Substitutions in a nanobody designed against the copper chaperone CopZ

The starting design is a 120-residue nanobody (VHH), modelled with its three CDRs against the copper chaperone CopZ from Cytophagales. The target sequence may represent one domain of the protein.

Target sequence: MKKFKTNVKCGACVAAITPEMNKLENTEWQVDLSHPDRILAVQGNTPSSKVIEALEKAGYKAEEI

Starting nanobody sequence: DVQLVESGGGLVQPGGSLRLSCAASGDISSDTDYGWYRQAPGKQRELVATILANGRAAYADSVKGRFTISRDNAKNTVYLQMNSLRPEDTAVYYCNADTFRRGSGFEEYWGQGTLVTVSS

The predicted pose of the binder on its target:
Amino acid sequence: MKKFKTNVKCGACVAAITPEMNKLENTEWQVDLSHPDRILAVQGNTPSSKVIEALEKAGYKAEEI
Amino acid sequence: DVQLVESGGGLVQPGGSLRLSCAASGDISSDTDYGWYRQAPGKQRELVATILANGRAAYADSVKGRFTISRDNAKNTVYLQMNSLRPEDTAVYYCNADTFRRGSGFEEYWGQGTLVTVSS
């Protein structure tokens, strides 16, 4: 499981990243909006660079932790 | 370093309006997101509105249609226009800046807060 600190801060933000995140093959993901850091958790073998690229394409930022 | 100073809070009757301002100063990157949070007595701080560096705004469901966030990049100032205020909007409102820099990641900054009281 990979985890990322993000600027995904609300439900509308999750909806905005969903199309790009759903393009990642064999990847499950969720955002914990209750955590101060808004952690994106990603399961599967997807490279961290592809996860970051997907968020950036939607206009967001991520930093792997 | 970044400093945030909120203003515009006060006492207002239900149904009234207020405009909050947050002036940012210091080493502000172009990849800075702003937000307004609020904390009522005995409650956890909650996000009210956010505006990203690219101009995208998002709102908590409890304030949609009543509050508007905007930013003036020339003045490094973010605004929260609050309309149709209700007693449950009573809280200390905090300005937040979340600066992203490649290589350094995210850095958050907070103002000291401005009190909004909505009461008859």

Residues are numbered sequentially along each chain, without an antibody numbering scheme, and belong to the nanobody unless marked as the target's. Structures and outcomes alike come from computational prediction, and nothing is measured.

In CDR1, D31 forms a salt bridge with target K61, and D33 hydrogen-bonds to target N7. Framework L47 meets target K9, while L52 and R56 of CDR2 lie against target Y60. In CDR3, D98 and E108 form salt bridges with target K9 and R38, respectively. F100 rests on target K61, and F106 spans target K5, T6, N7 and K61.

Design 1. A58I with T99S ranks better than the starting design. In CDR2, A58 only grazes target C10 and A12, whereas the larger I58 sits against A12 on a target helix. R56 leaves target Y60 for A16 and hydrogen-bonds to the backbone of target A58, and D33 gains a salt bridge with target K9. CDR3 position 99 has no lasting contact as either residue, so added hydrophobic contact at 58 is the likelier cause, though it is not isolated. Both substitutions are carried forward.

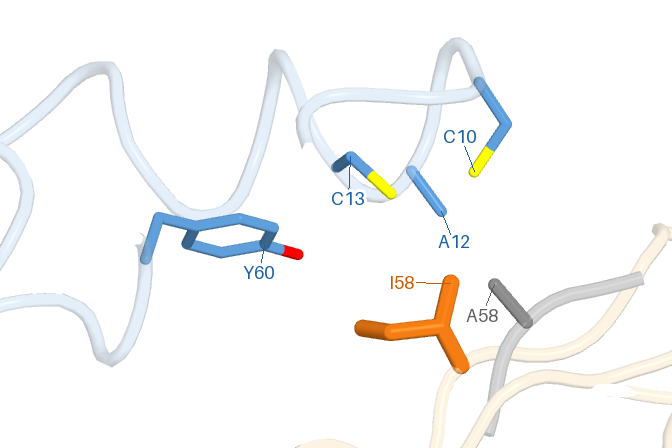
A58I beside target C10, A12, C13 and Y60, with the old side chain gray, the new one orange and target residues blue. Only one of the repeated predictions is pictured each time, with dashes for its possible hydrogen bonds; the text goes by what most predictions agree on, which may be fewer bonds.

Design 2. N96F and F106V, both in CDR3, are together predicted to strengthen binding. N96 has no persistent partner, but F96 lies against target K9, as framework Y37 now does; aromatic rings suit lysine's long aliphatic stem. The smaller V106 keeps target N7 and exchanges target K5, T6 and K61 for R38. I58 and R56 add contacts with target A16, while D33 loses its bridge to target K9 and R102 its bonds to target E56 and A62. The gain belongs to the pair, and this becomes the best design so far.

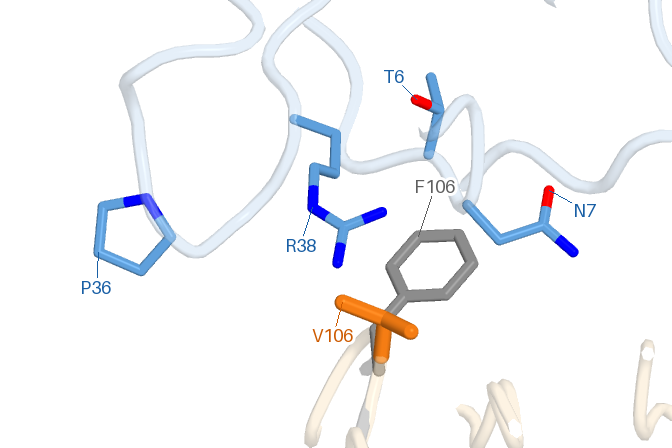
F106V near target T6, N7, P36 and R38, with the old binder superimposed on the new pose.

Design 3. D98E ranks far worse than design 2. Glutamate keeps the salt bridges with target K9 and R38, but D31 loses target K61 and Y37 loses target K9, which gains a bridge to D33. The extra methylene may preserve the charge pairing only by displacing neighboring contacts. D98 stays.

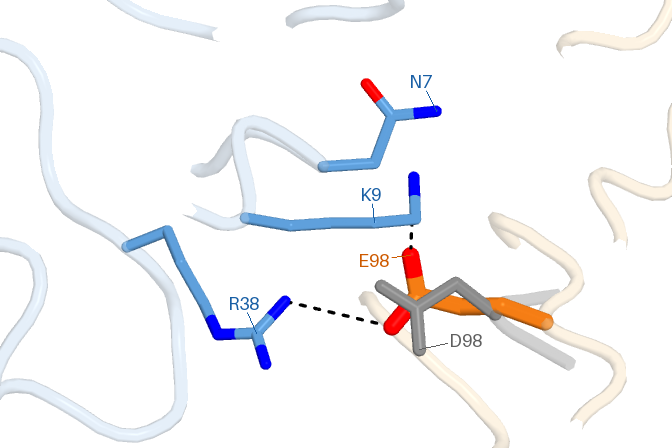
D98E with target N7, K9 and R38.

Design 4. Combining R56F with D98S is predicted to weaken binding greatly, and the pair is dropped. The complex cannot be modelled reliably, so the new contacts are unknown. Phenylalanine cannot supply the hydrogen bonds from R56 to the backbone of target A16 and A58, and serine lacks the charge that pairs with target K9 and R38. Either loss could matter.

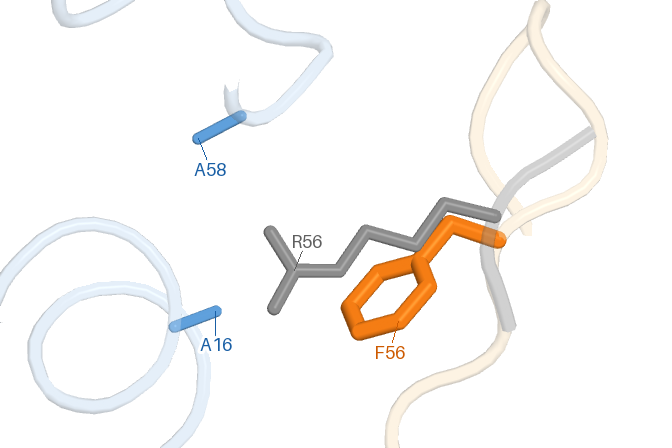
R56F with target A16 and A58.

Design 5. I58L ranks worse and is not kept. I58 touches target A12, A16 and Y60, whereas leucine retains only A16. Since the two residues are isomers, the shape given by isoleucine's branch near the backbone seems to matter beyond hydrophobicity.

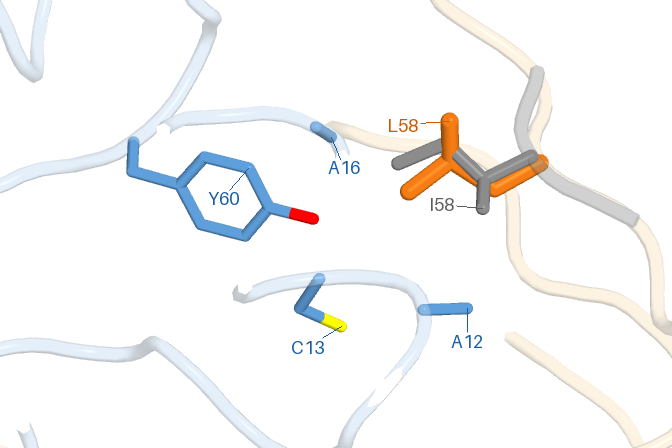
I58L among target A12, C13, A16 and Y60.

Design 6. With R102P and V106F, predicted binding weakens. CDR3 position 102 merely brushes target E63 before and after. F106 recovers target K5, T6 and K61 but gives up R38, and Y37 loses target K9, which bridges to D33. I58 trades target A16 for C13, and R56 loses its hydrogen bond to target A16. This partial reversal of design 2 suggests that valine fits better, although proline may also strain the loop. Neither substitution is kept.

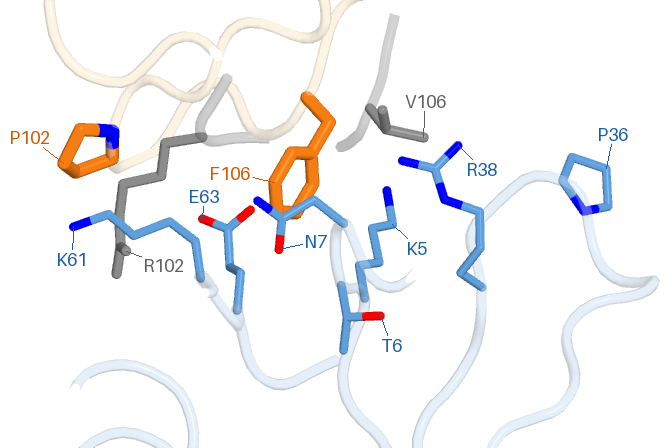
V106F and R102P with target K5, T6, N7, P36, R38, K61 and E63.

Design 7. I58N with F96N ranks far worse and is set aside. No dependable structure emerges. Polar amides replace both the hydrophobic side chain against target A12, A16 and Y60 and the ring against target K9, which plausibly costs nonpolar contact at both sites.

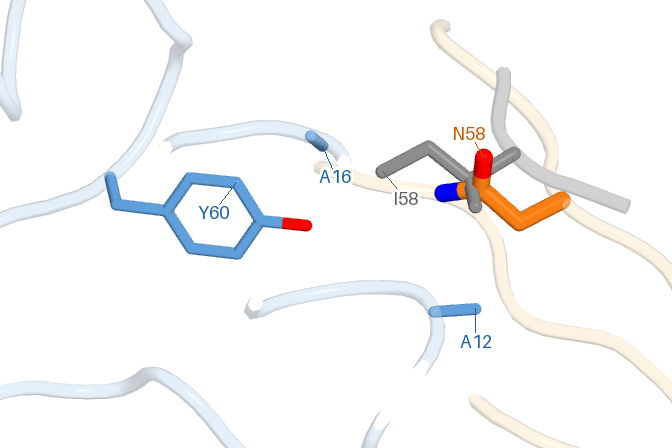
I58N with target A12, A16 and Y60.

Design 8. I58M alone is predicted to weaken binding sharply, leaving the nanobody's placement uncertain. Methionine is hydrophobic but longer, unbranched and more flexible. Together with design 5, this suggests that the surface formed by target A12, A16 and Y60 prefers isoleucine's compact shape. I58 stays.

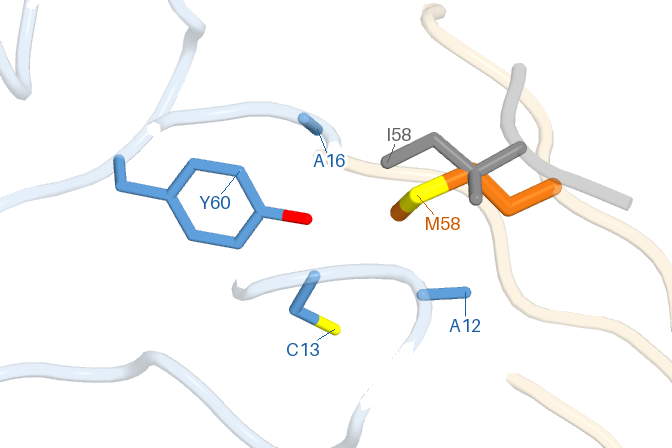
I58M near target A12, C13, A16 and Y60.

Design 9. R56E with I58L ranks far worse, gives no trustworthy model and is discarded. Leucine alone carries a smaller penalty in design 5, so R56E probably adds to it. Glutamate reverses the charge and cannot donate hydrogen bonds to the backbone of target A16 and A58.

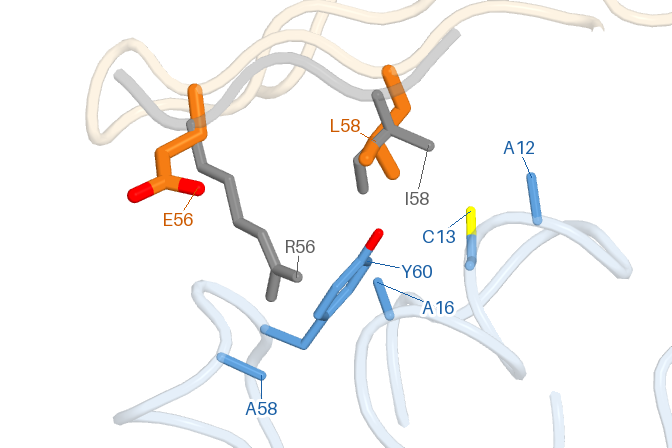
I58L and R56E with target A12, C13, A16, A58 and Y60.

Design 10. A large predicted weakening of binding follows L52I with R102L, and neither is retained. L52 lies against target G59 and Y60, while R102 is only marginally in contact with target E63. Altered branching at 52 may spoil a close fit, but the arrangement is too uncertain to show this, and R102L may contribute.

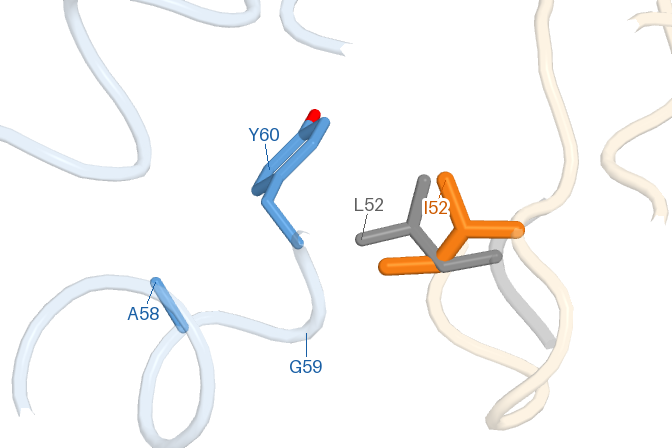
L52I beside target A58, G59 and Y60.

Design 11. F100W is predicted to strengthen binding greatly. In design 2, this CDR3 phenylalanine already covers target K5, T6, N7, K61, A62 and E63, mostly strand residues. Tryptophan has the same partners, so the contacts alone do not explain the gain. Its larger ring probably covers their backbone and aliphatic stems more fully. W100 is carried forward in the new best design so far.

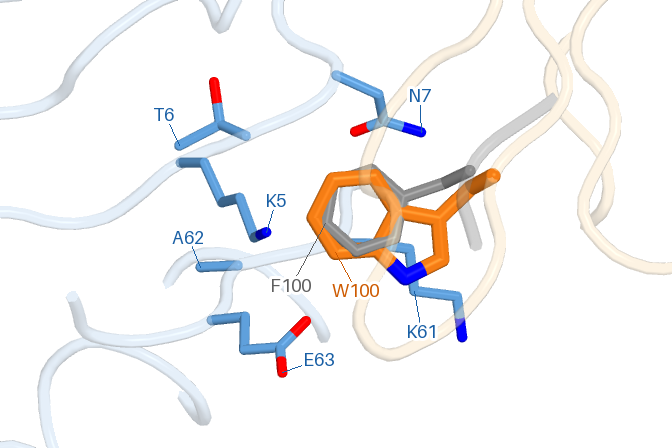
F100W against target K5, T6, N7, K61, A62 and E63.

Design 12. D33Y ranks far worse than design 11. Aspartate hydrogen-bonds to target N7; tyrosine lies against that residue and bonds to its backbone, while I58 loses target Y60. The bulky ring may shift the nanobody enough to loosen the CDR2 contact. D33 stays.

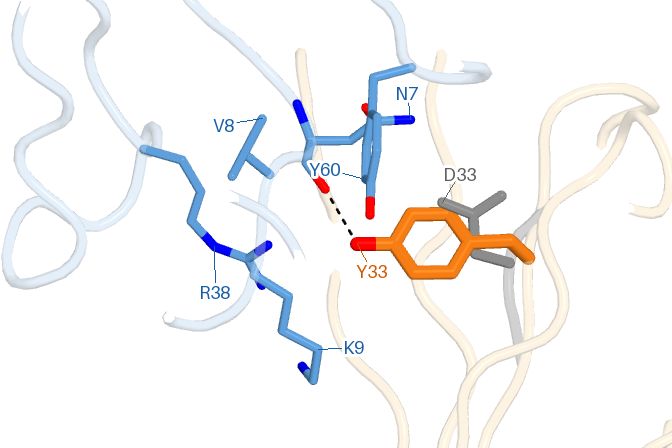
D33Y with target N7, V8, K9, R38 and Y60.

Design 13. D31Q with D33M is predicted to weaken binding and is not adopted. Q31 still touches target K61, but a neutral hydrogen bond replaces the salt bridge. M33 meets target K9 instead of bonding to N7, and I58 again loses target Y60. Both replacements at 33 are larger and uncharged, which suggests a preference for aspartate, though D31Q may share the cost here.

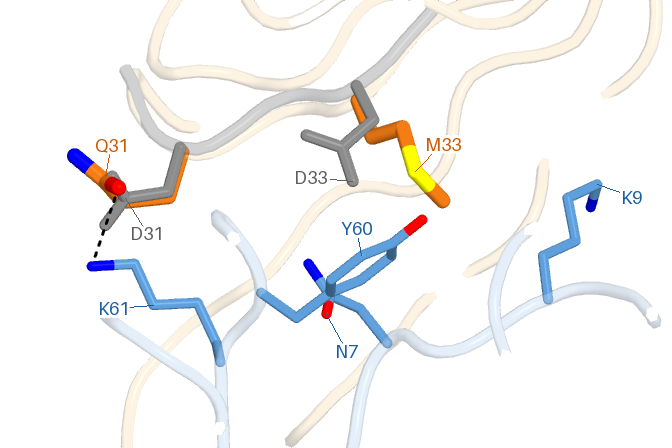
D33M and D31Q with target N7, K9, Y60 and K61.

Design 14. The pair T50N and E108S ranks far worse. In CDR2, T50 only skims target C13, whereas N50 hydrogen-bonds to target K9, and D33 also bridges to that lysine. However, S108 makes neither of glutamate's salt bridges with target K9 and R38. Y37 and framework W110 lose target K9, and I58 loses target A16. The missing charge is a likely but unisolated cause, and both substitutions are dropped.

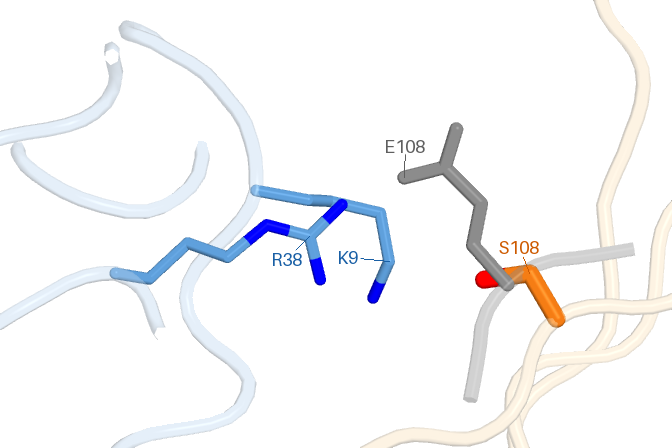
E108S with target K9 and R38.

Design 15. D98Y is predicted to weaken binding severely. Tyrosine touches target N7 and K9 but cannot form the salt bridges with target K9 and R38. Although D33 gains a bridge to target K9, E108 loses its own, Y37 leaves that lysine and V106 leaves target R38. Taken with designs 3 and 4, position 98 appears to need both a negative charge and a short side chain, so aspartate remains.

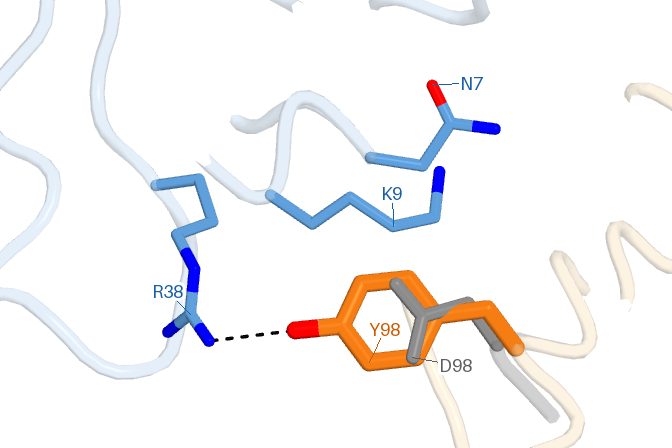
D98Y with target N7, K9 and R38.

Design 16. G103F with V106A ranks far worse and is not kept. CDR3 position 103 retains its backbone hydrogen bonds to target K5 and E63, while A106 keeps target N7 but no longer reaches R38. Alanine may be too small, or the loop may need glycine's flexibility; the effects cannot be separated.

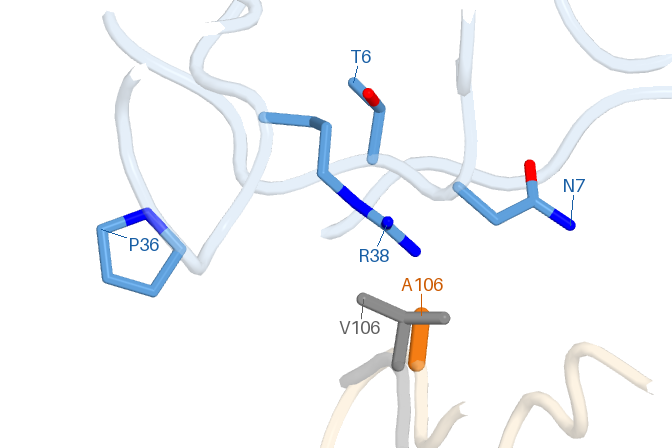
V106A near target T6, N7, P36 and R38.

Design 17. R102K ranks about the same as design 11. Both side chains are positive and make only glancing contact with target E63, consistent with a neutral exchange at the edge of the interface. R102 is retained.

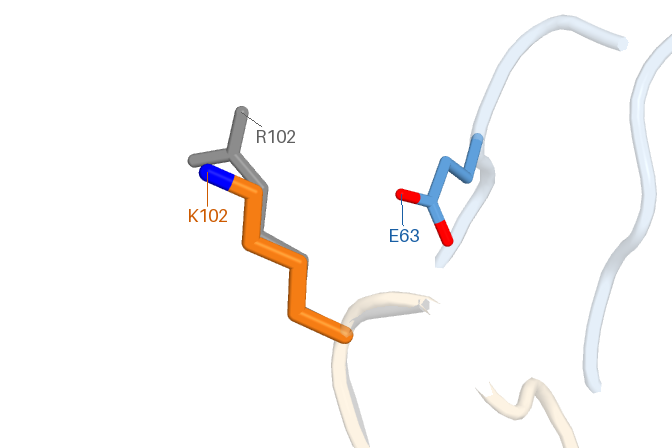
R102K beside target E63.

The best design overall is design 11, which carries A58I, N96F, T99S, F100W and F106V. It ranks far better than the starting design, and its interface is predicted with moderate confidence.

Final nanobody sequence: DVQLVESGGGLVQPGGSLRLSCAASGDISSDTDYGWYRQAPGKQRELVATILANGRAIYADSVKGRFTISRDNAKNTVYLQMNSLRPEDTAVYYCFADSWRRGSGVEEYWGQGTLVTVSS

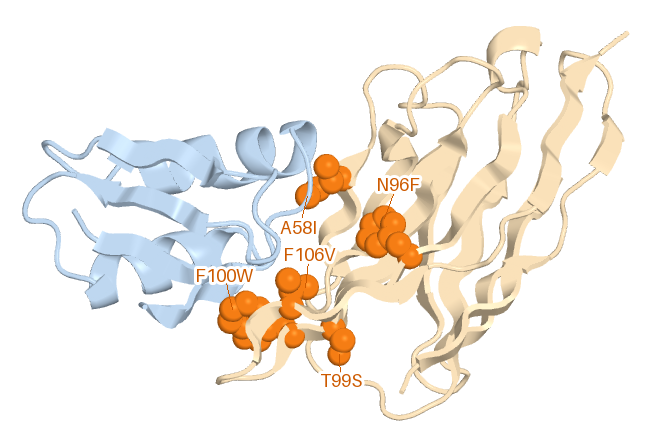
The final complex, with the target pale blue, the nanobody pale orange and side chains that differ from the start as orange spheres.

The predictions favor a large aromatic residue, W100, over target K5–N7 and K61–E63, with the G103 backbone bonded alongside. At target K9 and R38, they favor the acidic D98 and E108, with Y37, F96 and W110 around the lysine and a medium-sized V106 against the arginine. Target A12, A16 and Y60 suit isoleucine at 58, flanked by L52 and the hydrogen-bond donor R56. In CDR1, short acidic residues at 31 and 33 serve target K61 and N7. Support for positions 31, 52, 56, 96, 103, 106 and 108 comes only from paired substitutions and is less certain. The predictions disfavor lengthening or neutralizing D98, placing a bulky residue at 33, and replacing I58 even with similar hydrophobic residues.